The target is an archaeal transcriptional regulator.

Target sequence: MLKRHIIVLRKVMDSGPIGIMKLSMETKIPDHQVRYSLRVLEQQGLITPTTQGAVASKSAHEAHSGFNTEFGKIREMMTDIEETGSE

Starting nanobody, numbered sequentially along its chain: QVQLVESGGGLVRTGGSLRLSCAASGSTVNFKAMKWYRQAPGLQREWIATIYKKYPPIYASSVEGRFTGSRENEETVYLYLNNLEPEDTAVYYCEVNDKKDGRYYWGQGTQVTVSS

Structure prediction before any mutation:
């Protein structure tokens, strides 16, 4: 669950704006799980939806401040919303 | 493989301006976003801007309104540094994720020094 959300966020940070279908193809995560991850990431303020797809927010970029992506800060932000059960 | 070269750094006075450039080269260059980071001596690297191919740039709060990035073409991105302050003194790096091989590339860095 948490690992999936981080994989999706990383792809949005690198390739945004990016839509669900392209995210699913590039991450190899099923589109319904990508959609769920995007909803979780948006609720946490880590992505912003646009007419061209999802983009990573300023908050996501600031929380990920180093090369080669250390997501420790982002993991802390997401700890309380890790799973819903409706996947 | 991709090679990145930053340039345009230098010594300027407070209030001055510089234009940094990041030039990517290689047999095939394919990236959708270029990130800029900076690192002052003894501090952690700081993200300062992301320059997208087809979306407005996003800036860190510390530089918003003073720095402007633009993509010149598929290989070259500029970062205009205006109203520079001594706190902006750092080595500036650019980074891309090349879509062809999925790897991250960054340059050697370019030094910006802002004097009082």

All structures and binding outcomes here are computed predictions, not measurements.

## Step 1

The binder gets asparagine in place of Ala33, which grazes target Met13 and Asp14, and leucine in place of Thr50, which hydrogen-bonds to target His61. Is it predicted to lose or gain affinity?

It gains, and both substitutions are kept. Asn33 hydrogen-bonds to the target backbone at Asp14 and Gly16, while Leu50 rests against His61 without a hydrogen bond. The new backbone bonds plausibly help, though neither substitution is tested alone.

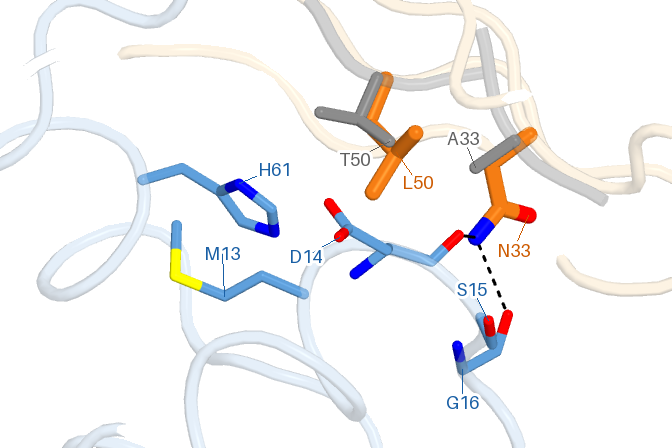
Asparagine at 33 and leucine at 50 near target Asp14, Gly16 and His61, with old side chains gray, new ones orange and target residues blue. Throughout, dashed lines are the polar contacts of just the one model drawn; a bond that most other predictions lack is treated as absent in the text.

## Step 2

Glycine goes in place of Asn33, which bonds to the target backbone, and leucine in place of Ile58, which skims target Ala56, Lys58 and His61. Is predicted binding stronger or weaker?

Weaker, so neither is kept. Gly33 makes no lasting contact, and Leu58 stays as peripheral as isoleucine. Losing asparagine's hydrogen bonds is the likelier cause.

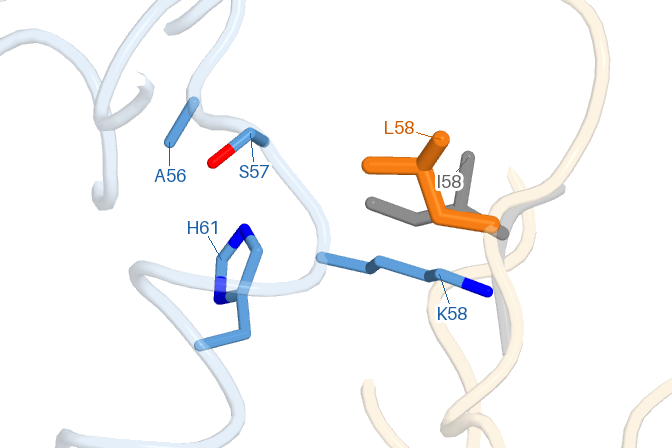
Leucine in place of Ile58, near target Ala56, Ser57, Lys58 and His61.

## Step 3

Binder Lys35 bonds to target Met13's backbone and forms a salt bridge with Asp14; Tyr55 lies against target Pro17, Thr50 and Val55. Does tyrosine in place of Lys35, with asparagine in place of Tyr55, improve modelled binding, or is it a liability?

The pair is a large liability and is dropped. Tyr35 keeps the backbone bond without the salt bridge, and Asn55 only brushes the target. A poorly fitting ring at 35 or reduced nonpolar contact at 55 could be responsible.

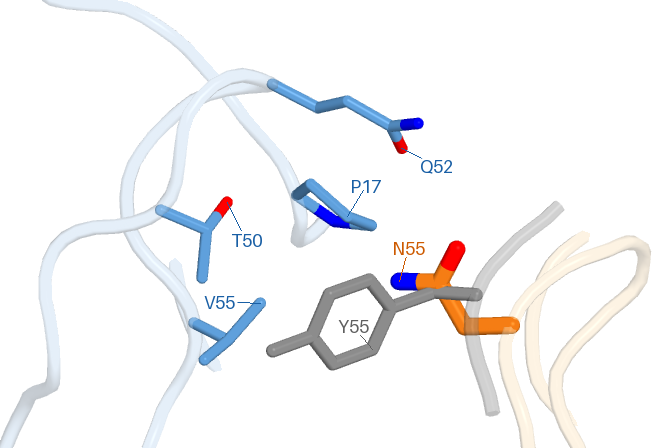
Asparagine in place of Tyr55, near target Pro17, Thr50, Gln52 and Val55.

## Step 4

This variant has glycine in place of the backbone-bonding Asn33 and arginine in place of Tyr55, which covers target Pro17, Thr50 and Val55. Is it expected to at least match the best design so far?

No, it falls far short. Gly33 is disengaged, Arg55 holds on to Pro17 alone, and binder Tyr52 leaves target Gly16 and Pro17. Arginine probably compounds the missing hydrogen bonds by bringing charge to a largely nonpolar patch.

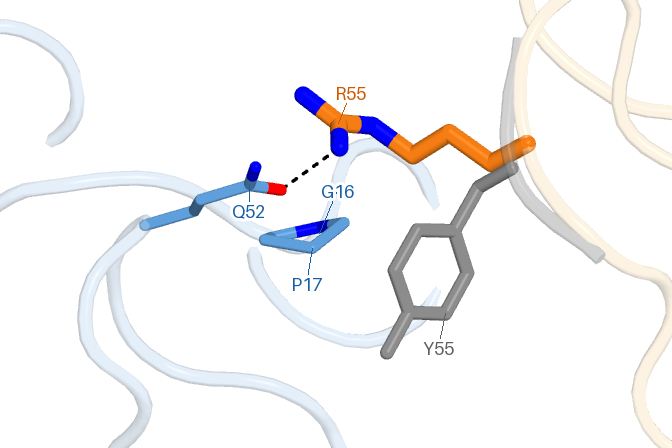
Arginine in place of Tyr55 near target Gly16, Pro17 and Gln52, with the old binder overlaid on the new pose.

## Step 5

Glycine again goes in place of Asn33, the partner of target Asp14 and Gly16, now with asparagine in place of Lys99, which sits near the like-charged target Lys22. Does this make a weaker predicted binder?

Yes, a weaker one. Gly33 has no stable partner, and Asn99 grazes target Ser15. Any relief from repulsion apparently fails to repay the lost backbone bonds.

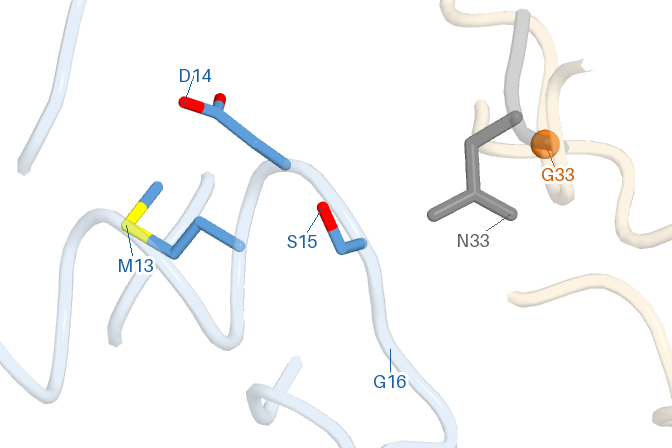
Glycine in place of Asn33, beside target Met13 through Gly16.

## Step 6

Binder Glu95 hydrogen-bonds to target Phe67's backbone, while Tyr104 bonds to target Asp14 and touches Asn68. With phenylalanine in place of Glu95 and lysine in place of Tyr104, is predicted affinity lost?

Yes, it is. Phe95 finds no steady contact, Lys104 hardly reaches Asp14 despite its opposite charge, and binder Asn33 loses its bond to Asp14. Giving up hydrogen bonds without replacements likely explains the decline.

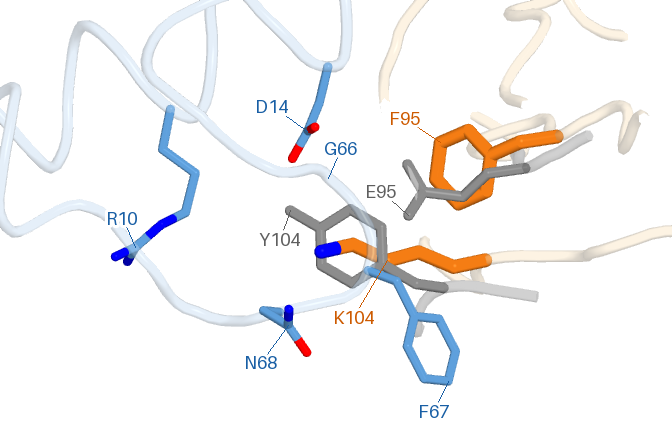
Phenylalanine at 95 and lysine at 104, near target Asp14, Phe67 and Asn68.

## Step 7

Valine goes in place of the backbone-bonding Asn33, and arginine in place of Ile58, which lightly touches target Ala56, Lys58 and His61. Does computed affinity fall or rise?

It falls sharply. No reliable bound arrangement emerges, so contacts cannot explain why. Valine's side chain cannot hydrogen-bond, and arginine might repel target Lys58.

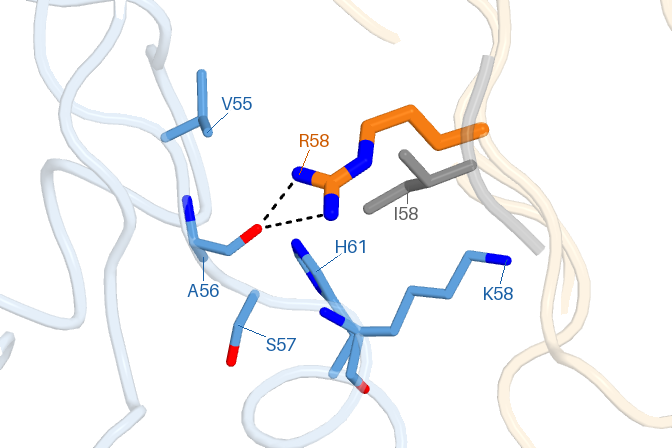
Arginine in place of Ile58, with target Ala56, Lys58 and His61.

## Step 8

Binder Asn33 and Lys35 together grip the target backbone at Met13, Asp14 and Gly16. With glutamine in place of Asn33 and tyrosine in place of Lys35, is modelled binding stronger or weaker?

Much weaker, and the binder cannot be placed with confidence. Glutamine retains the amide, but its extra length, tyrosine's bulk or both may spoil the fit.

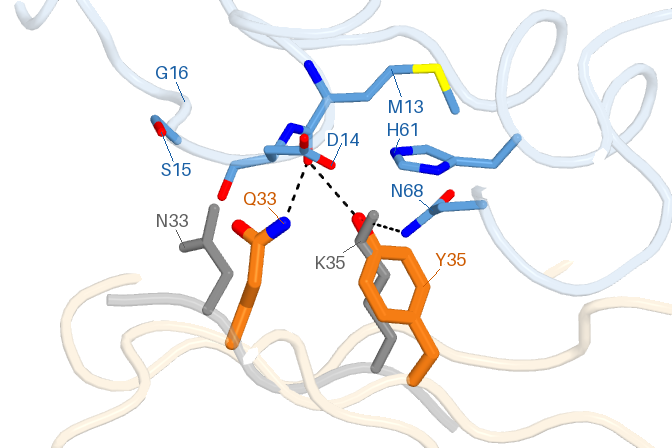
Glutamine at 33 and tyrosine at 35, with target Met13 through Gly16.

## Step 9

Tyrosine goes in place of Asn97, which leans on target Asp14, and arginine in place of Tyr104, which hydrogen-bonds to it. Is this a predicted improvement or a liability?

An improvement, and both substitutions carry forward. Tyr97 still lies against Asp14, and Arg104 forms a salt bridge with it. Arginine's long reach and broad charged tip may suit this carboxylate better than the lysine of step 6, although the accompanying substitutions differ.

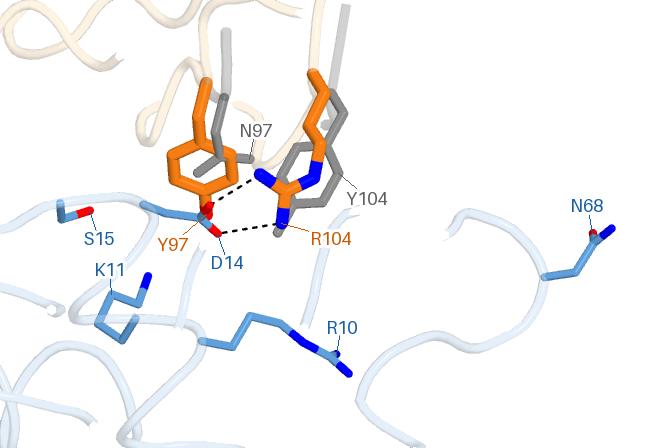
Tyrosine at 97 and arginine at 104, near target Arg10, Lys11 and Asp14.

## Step 10

The binder takes tyrosine in place of the backbone-bonding Asn33 and arginine in place of Tyr52, which sits against target Gly16, Pro17 and Val55. Is it predicted to be at least as good as the best design so far?

No, it is far worse, with no trustworthy pose to interpret. Crowding at 33 and charge against a nonpolar surface at 52 are both possible causes.

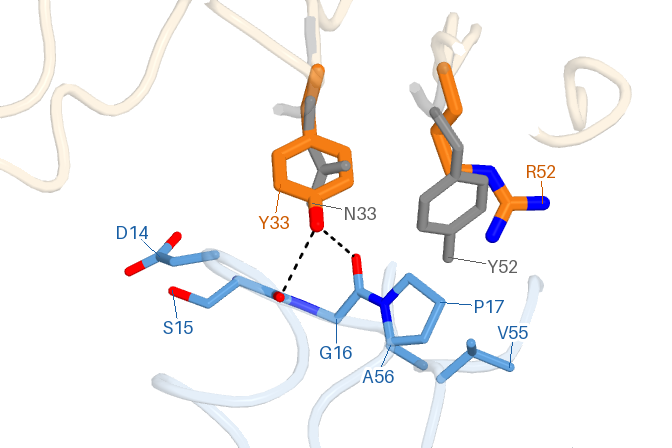
Tyrosine at 33 and arginine at 52, with target Asp14, Gly16, Pro17 and Val55.

## Step 11

Binder Lys32 bonds to the target backbone at Ser15 and Pro17, as Asn33 does at Asp14 and Gly16. Do asparagine in place of Lys32 and serine in place of Asn33 weaken predicted binding?

Yes, so they are discarded. Asn32 keeps the Ser15 bond, but Ser33 merely brushes Asp14. Serine is polar, yet probably too short to reproduce asparagine's bonds.

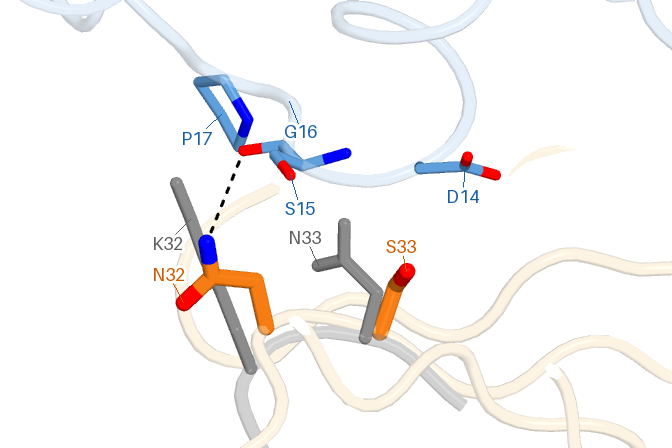
Asparagine at 32 and serine at 33, beside target Asp14 through Pro17.

## Step 12

Asparagine goes in place of Lys32, which bonds to target Ser15 and Pro17. Isoleucine goes in place of both Leu50, which touches target His61, and Lys99, which pairs with target Glu26 near Lys22. Does the variant lose computed affinity?

No, it gains, and all three are kept. Asn32 nestles against Ser15 and bonds to its backbone, both new isoleucines make only faint contact, and binder Ile58 settles against target Lys58. Shedding positive charge near Lys22 may help, but the contacts do not clearly explain the gain.

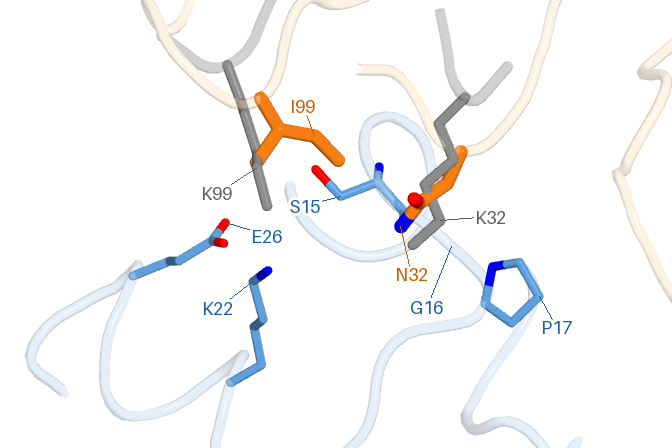
Asparagine at 32 and isoleucine at 99, near target Ser15, Lys22 and Glu26.

## Step 13

Binder Asn32 bonds to target Ser15, while Tyr52 and Tyr55 together cover target Gly16, Pro17, Thr50 and Val55. With tryptophan in place of Asn32, glycine in place of Tyr52 and threonine in place of Tyr55, is predicted affinity lost or gained?

A great deal is lost. Trp32 and Thr55 both meet Pro17, but Gly52 makes no sustained contact. The new packing seemingly cannot replace the ring at 52 and the Ser15 bond.

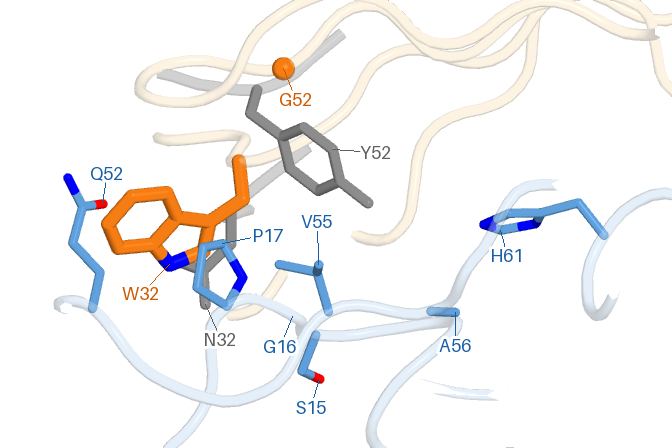
Tryptophan at 32 and glycine at 52, near target Ser15, Pro17 and Val55.

## Step 14

Glutamate goes in place of the backbone-bonding Asn33, and phenylalanine in place of Tyr52, which contacts target Gly16, Pro17 and Val55. Is binding expected to be stronger or weaker?

Far weaker. Glu33 only skims the target, while Phe52 retains Pro17 and Val55. Glutamate is the likelier culprit, since it forfeits the backbone bonds and brings negative charge near target Asp14.

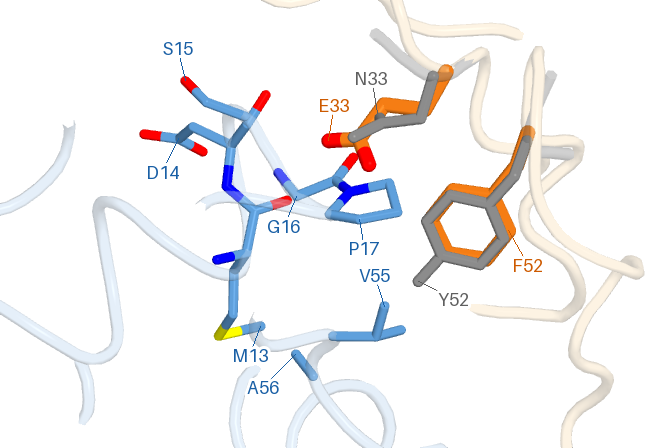
Glutamate at 33 and phenylalanine at 52, near target Asp14, Pro17 and Val55.

## Step 15

Phenylalanine goes in place of Tyr52, which rests on target Gly16, Pro17 and Val55, and valine in place of Tyr55, which meets target Thr50 and Val55. Does the pair help or harm modelled binding?

Neither; it is about neutral and is not adopted. Phe52 preserves tyrosine's contacts, and the binder's Val55 touches target Thr50 and Gln52. This suggests that the hydroxyl at 52 is dispensable and that a branched nonpolar residue can serve at 55.

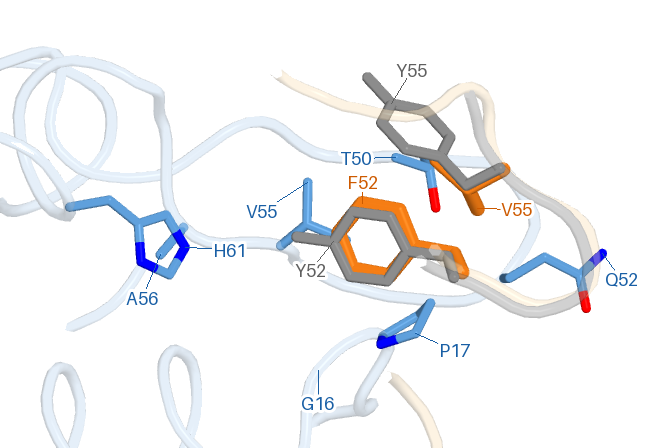
Phenylalanine at 52 and valine at 55, near target Pro17, Thr50, Gln52 and Val55.

## Step 16

Leucine goes in place of both Ile58, which contacts target Lys58, and Ile99, which grazes target Ser15 and Glu26. Serine goes in place of Lys100, which has no steady partner. Does predicted binding at least equal that of the best design so far?

Yes, it roughly matches, though the existing design stays. Leu58 shifts to target Ser57, Leu99 meets Ser15, and Ser100 remains free. These positions appear tolerant of mild changes.

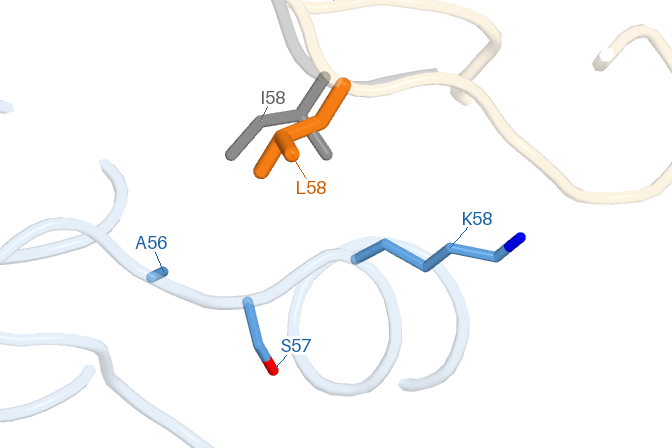
Leucine in place of Ile58, beside target Ala56, Ser57 and Lys58.

## Step 17

Binder Ile50 brushes target Met13 and His61, Tyr55 covers target Thr50 and Val55, and Tyr97 bonds to target Lys11 while touching Asp14. Do valine in place of Ile50, alanine in place of Tyr55 and lysine in place of Tyr97 make a weaker predicted binder?

Yes, a much weaker one. Val50 and Ala55 scarcely reach the target. Lys97 gains a salt bridge with Asp14 but sits near the positive Lys11. That repulsion and the lost packing at 55 may outweigh the bridge.

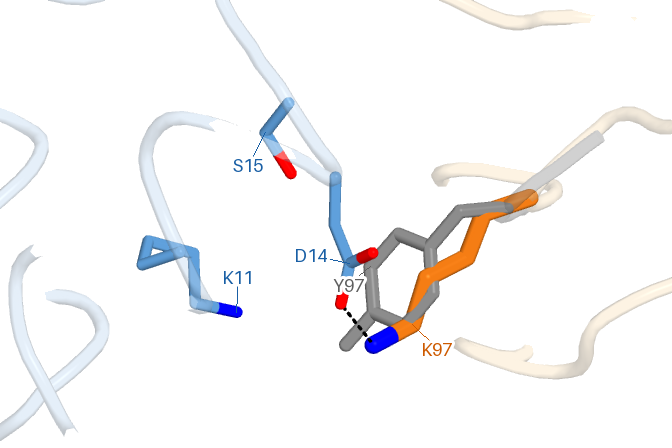
Lysine in place of Tyr97, near target Lys11, Asp14 and Ser15.

## Step 18

Binder Asn32 and Lys35 bond to the target backbone at Ser15 and Met13, respectively. With aspartate in place of Asn32 and tyrosine in place of Lys35, is computed affinity lost?

Yes, heavily. Asp32 disengages and binder Tyr97 loses its bond to target Lys11, although Tyr35 keeps the Met13 bond. Aspartate lacks asparagine's hydrogen-bond donor, which may matter. Tyrosine at 35 is also suspect, having accompanied a large predicted loss every time, though never tested alone.

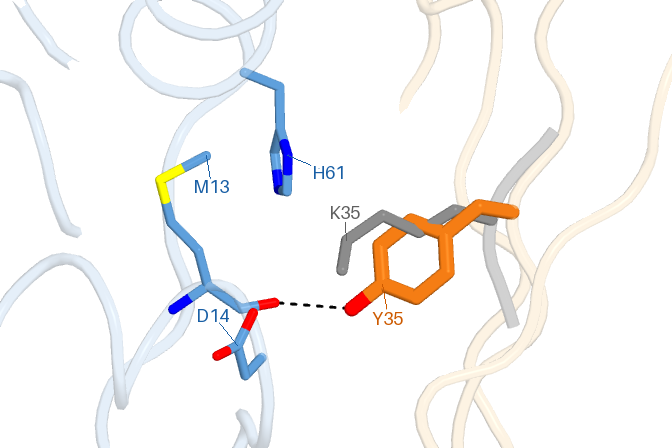
Tyrosine in place of Lys35, near target Met13, Asp14 and His61.

## Step 19

Asparagine goes in place of Tyr52, which covers target Gly16, Pro17 and Val55. Valine goes in place of both Ile58, against target Lys58, and Tyr97, against target Lys11 and Asp14. Is the prediction a loss or a gain in affinity?

A large loss. The pose is too uncertain to read contacts from, but removing both aromatic rings plausibly strips away too much packing surface.

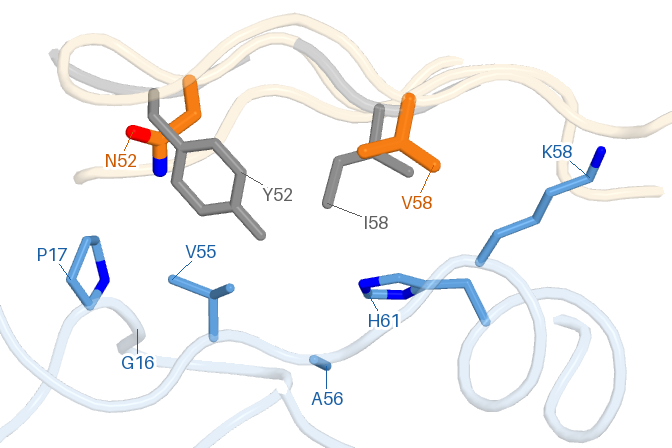
Asparagine at 52 and valine at 58, with target Gly16, Pro17, Val55 and Lys58.

## What the predictions favor

The best design overall comes from step 12 and carries Asn32, Asn33, Ile50, Tyr97, Ile99 and Arg104. It is predicted to bind far better than the starting nanobody, with a confidently modelled interface.

Final sequence: QVQLVESGGGLVRTGGSLRLSCAASGSTVNFNNMKWYRQAPGLQREWIAIIYKKYPPIYASSVEGRFTGSRENEETVYLYLNNLEPEDTAVYYCEVYDIKDGRRYWGQGTQVTVSS

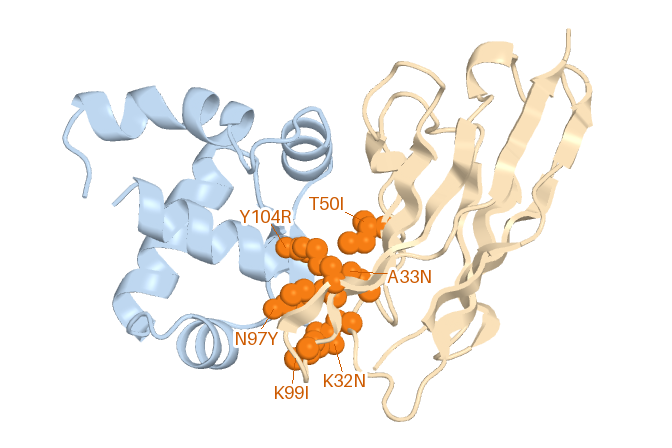
The final complex, with the target pale blue, the binder pale orange and side chains that differ from the start as orange spheres.

The predictions favor a binder that hydrogen-bonds to the target backbone from Met13 to Gly16, using asparagine at 32 and 33 and lysine at 35. Asn33 has the most support, since every variant replacing it fares worse, although substitutions always come in groups. Around target Asp14, the preferred pairing is arginine at 104 for a salt bridge and tyrosine at 97 for packing and a bond to target Lys11.

The target patch of Gly16, Pro17, Thr50 and Val55 appears to want an aromatic ring at binder position 52, and tyrosine or a nonpolar residue such as valine at 55. Binder Trp47, Ser61 and Glu64 engage the target helix bearing Lys58 and Glu62, but are never varied. Binder positions 58, 99 and 100 seem to accept mild changes.

The predictions argue against replacing Asn33, removing the ring at 52, or using alanine, asparagine or arginine at 55. Tyrosine at 35, aspartate or tryptophan at 32, phenylalanine at 95 and lysine at 97 or 104 also appear only in variants predicted to bind more weakly.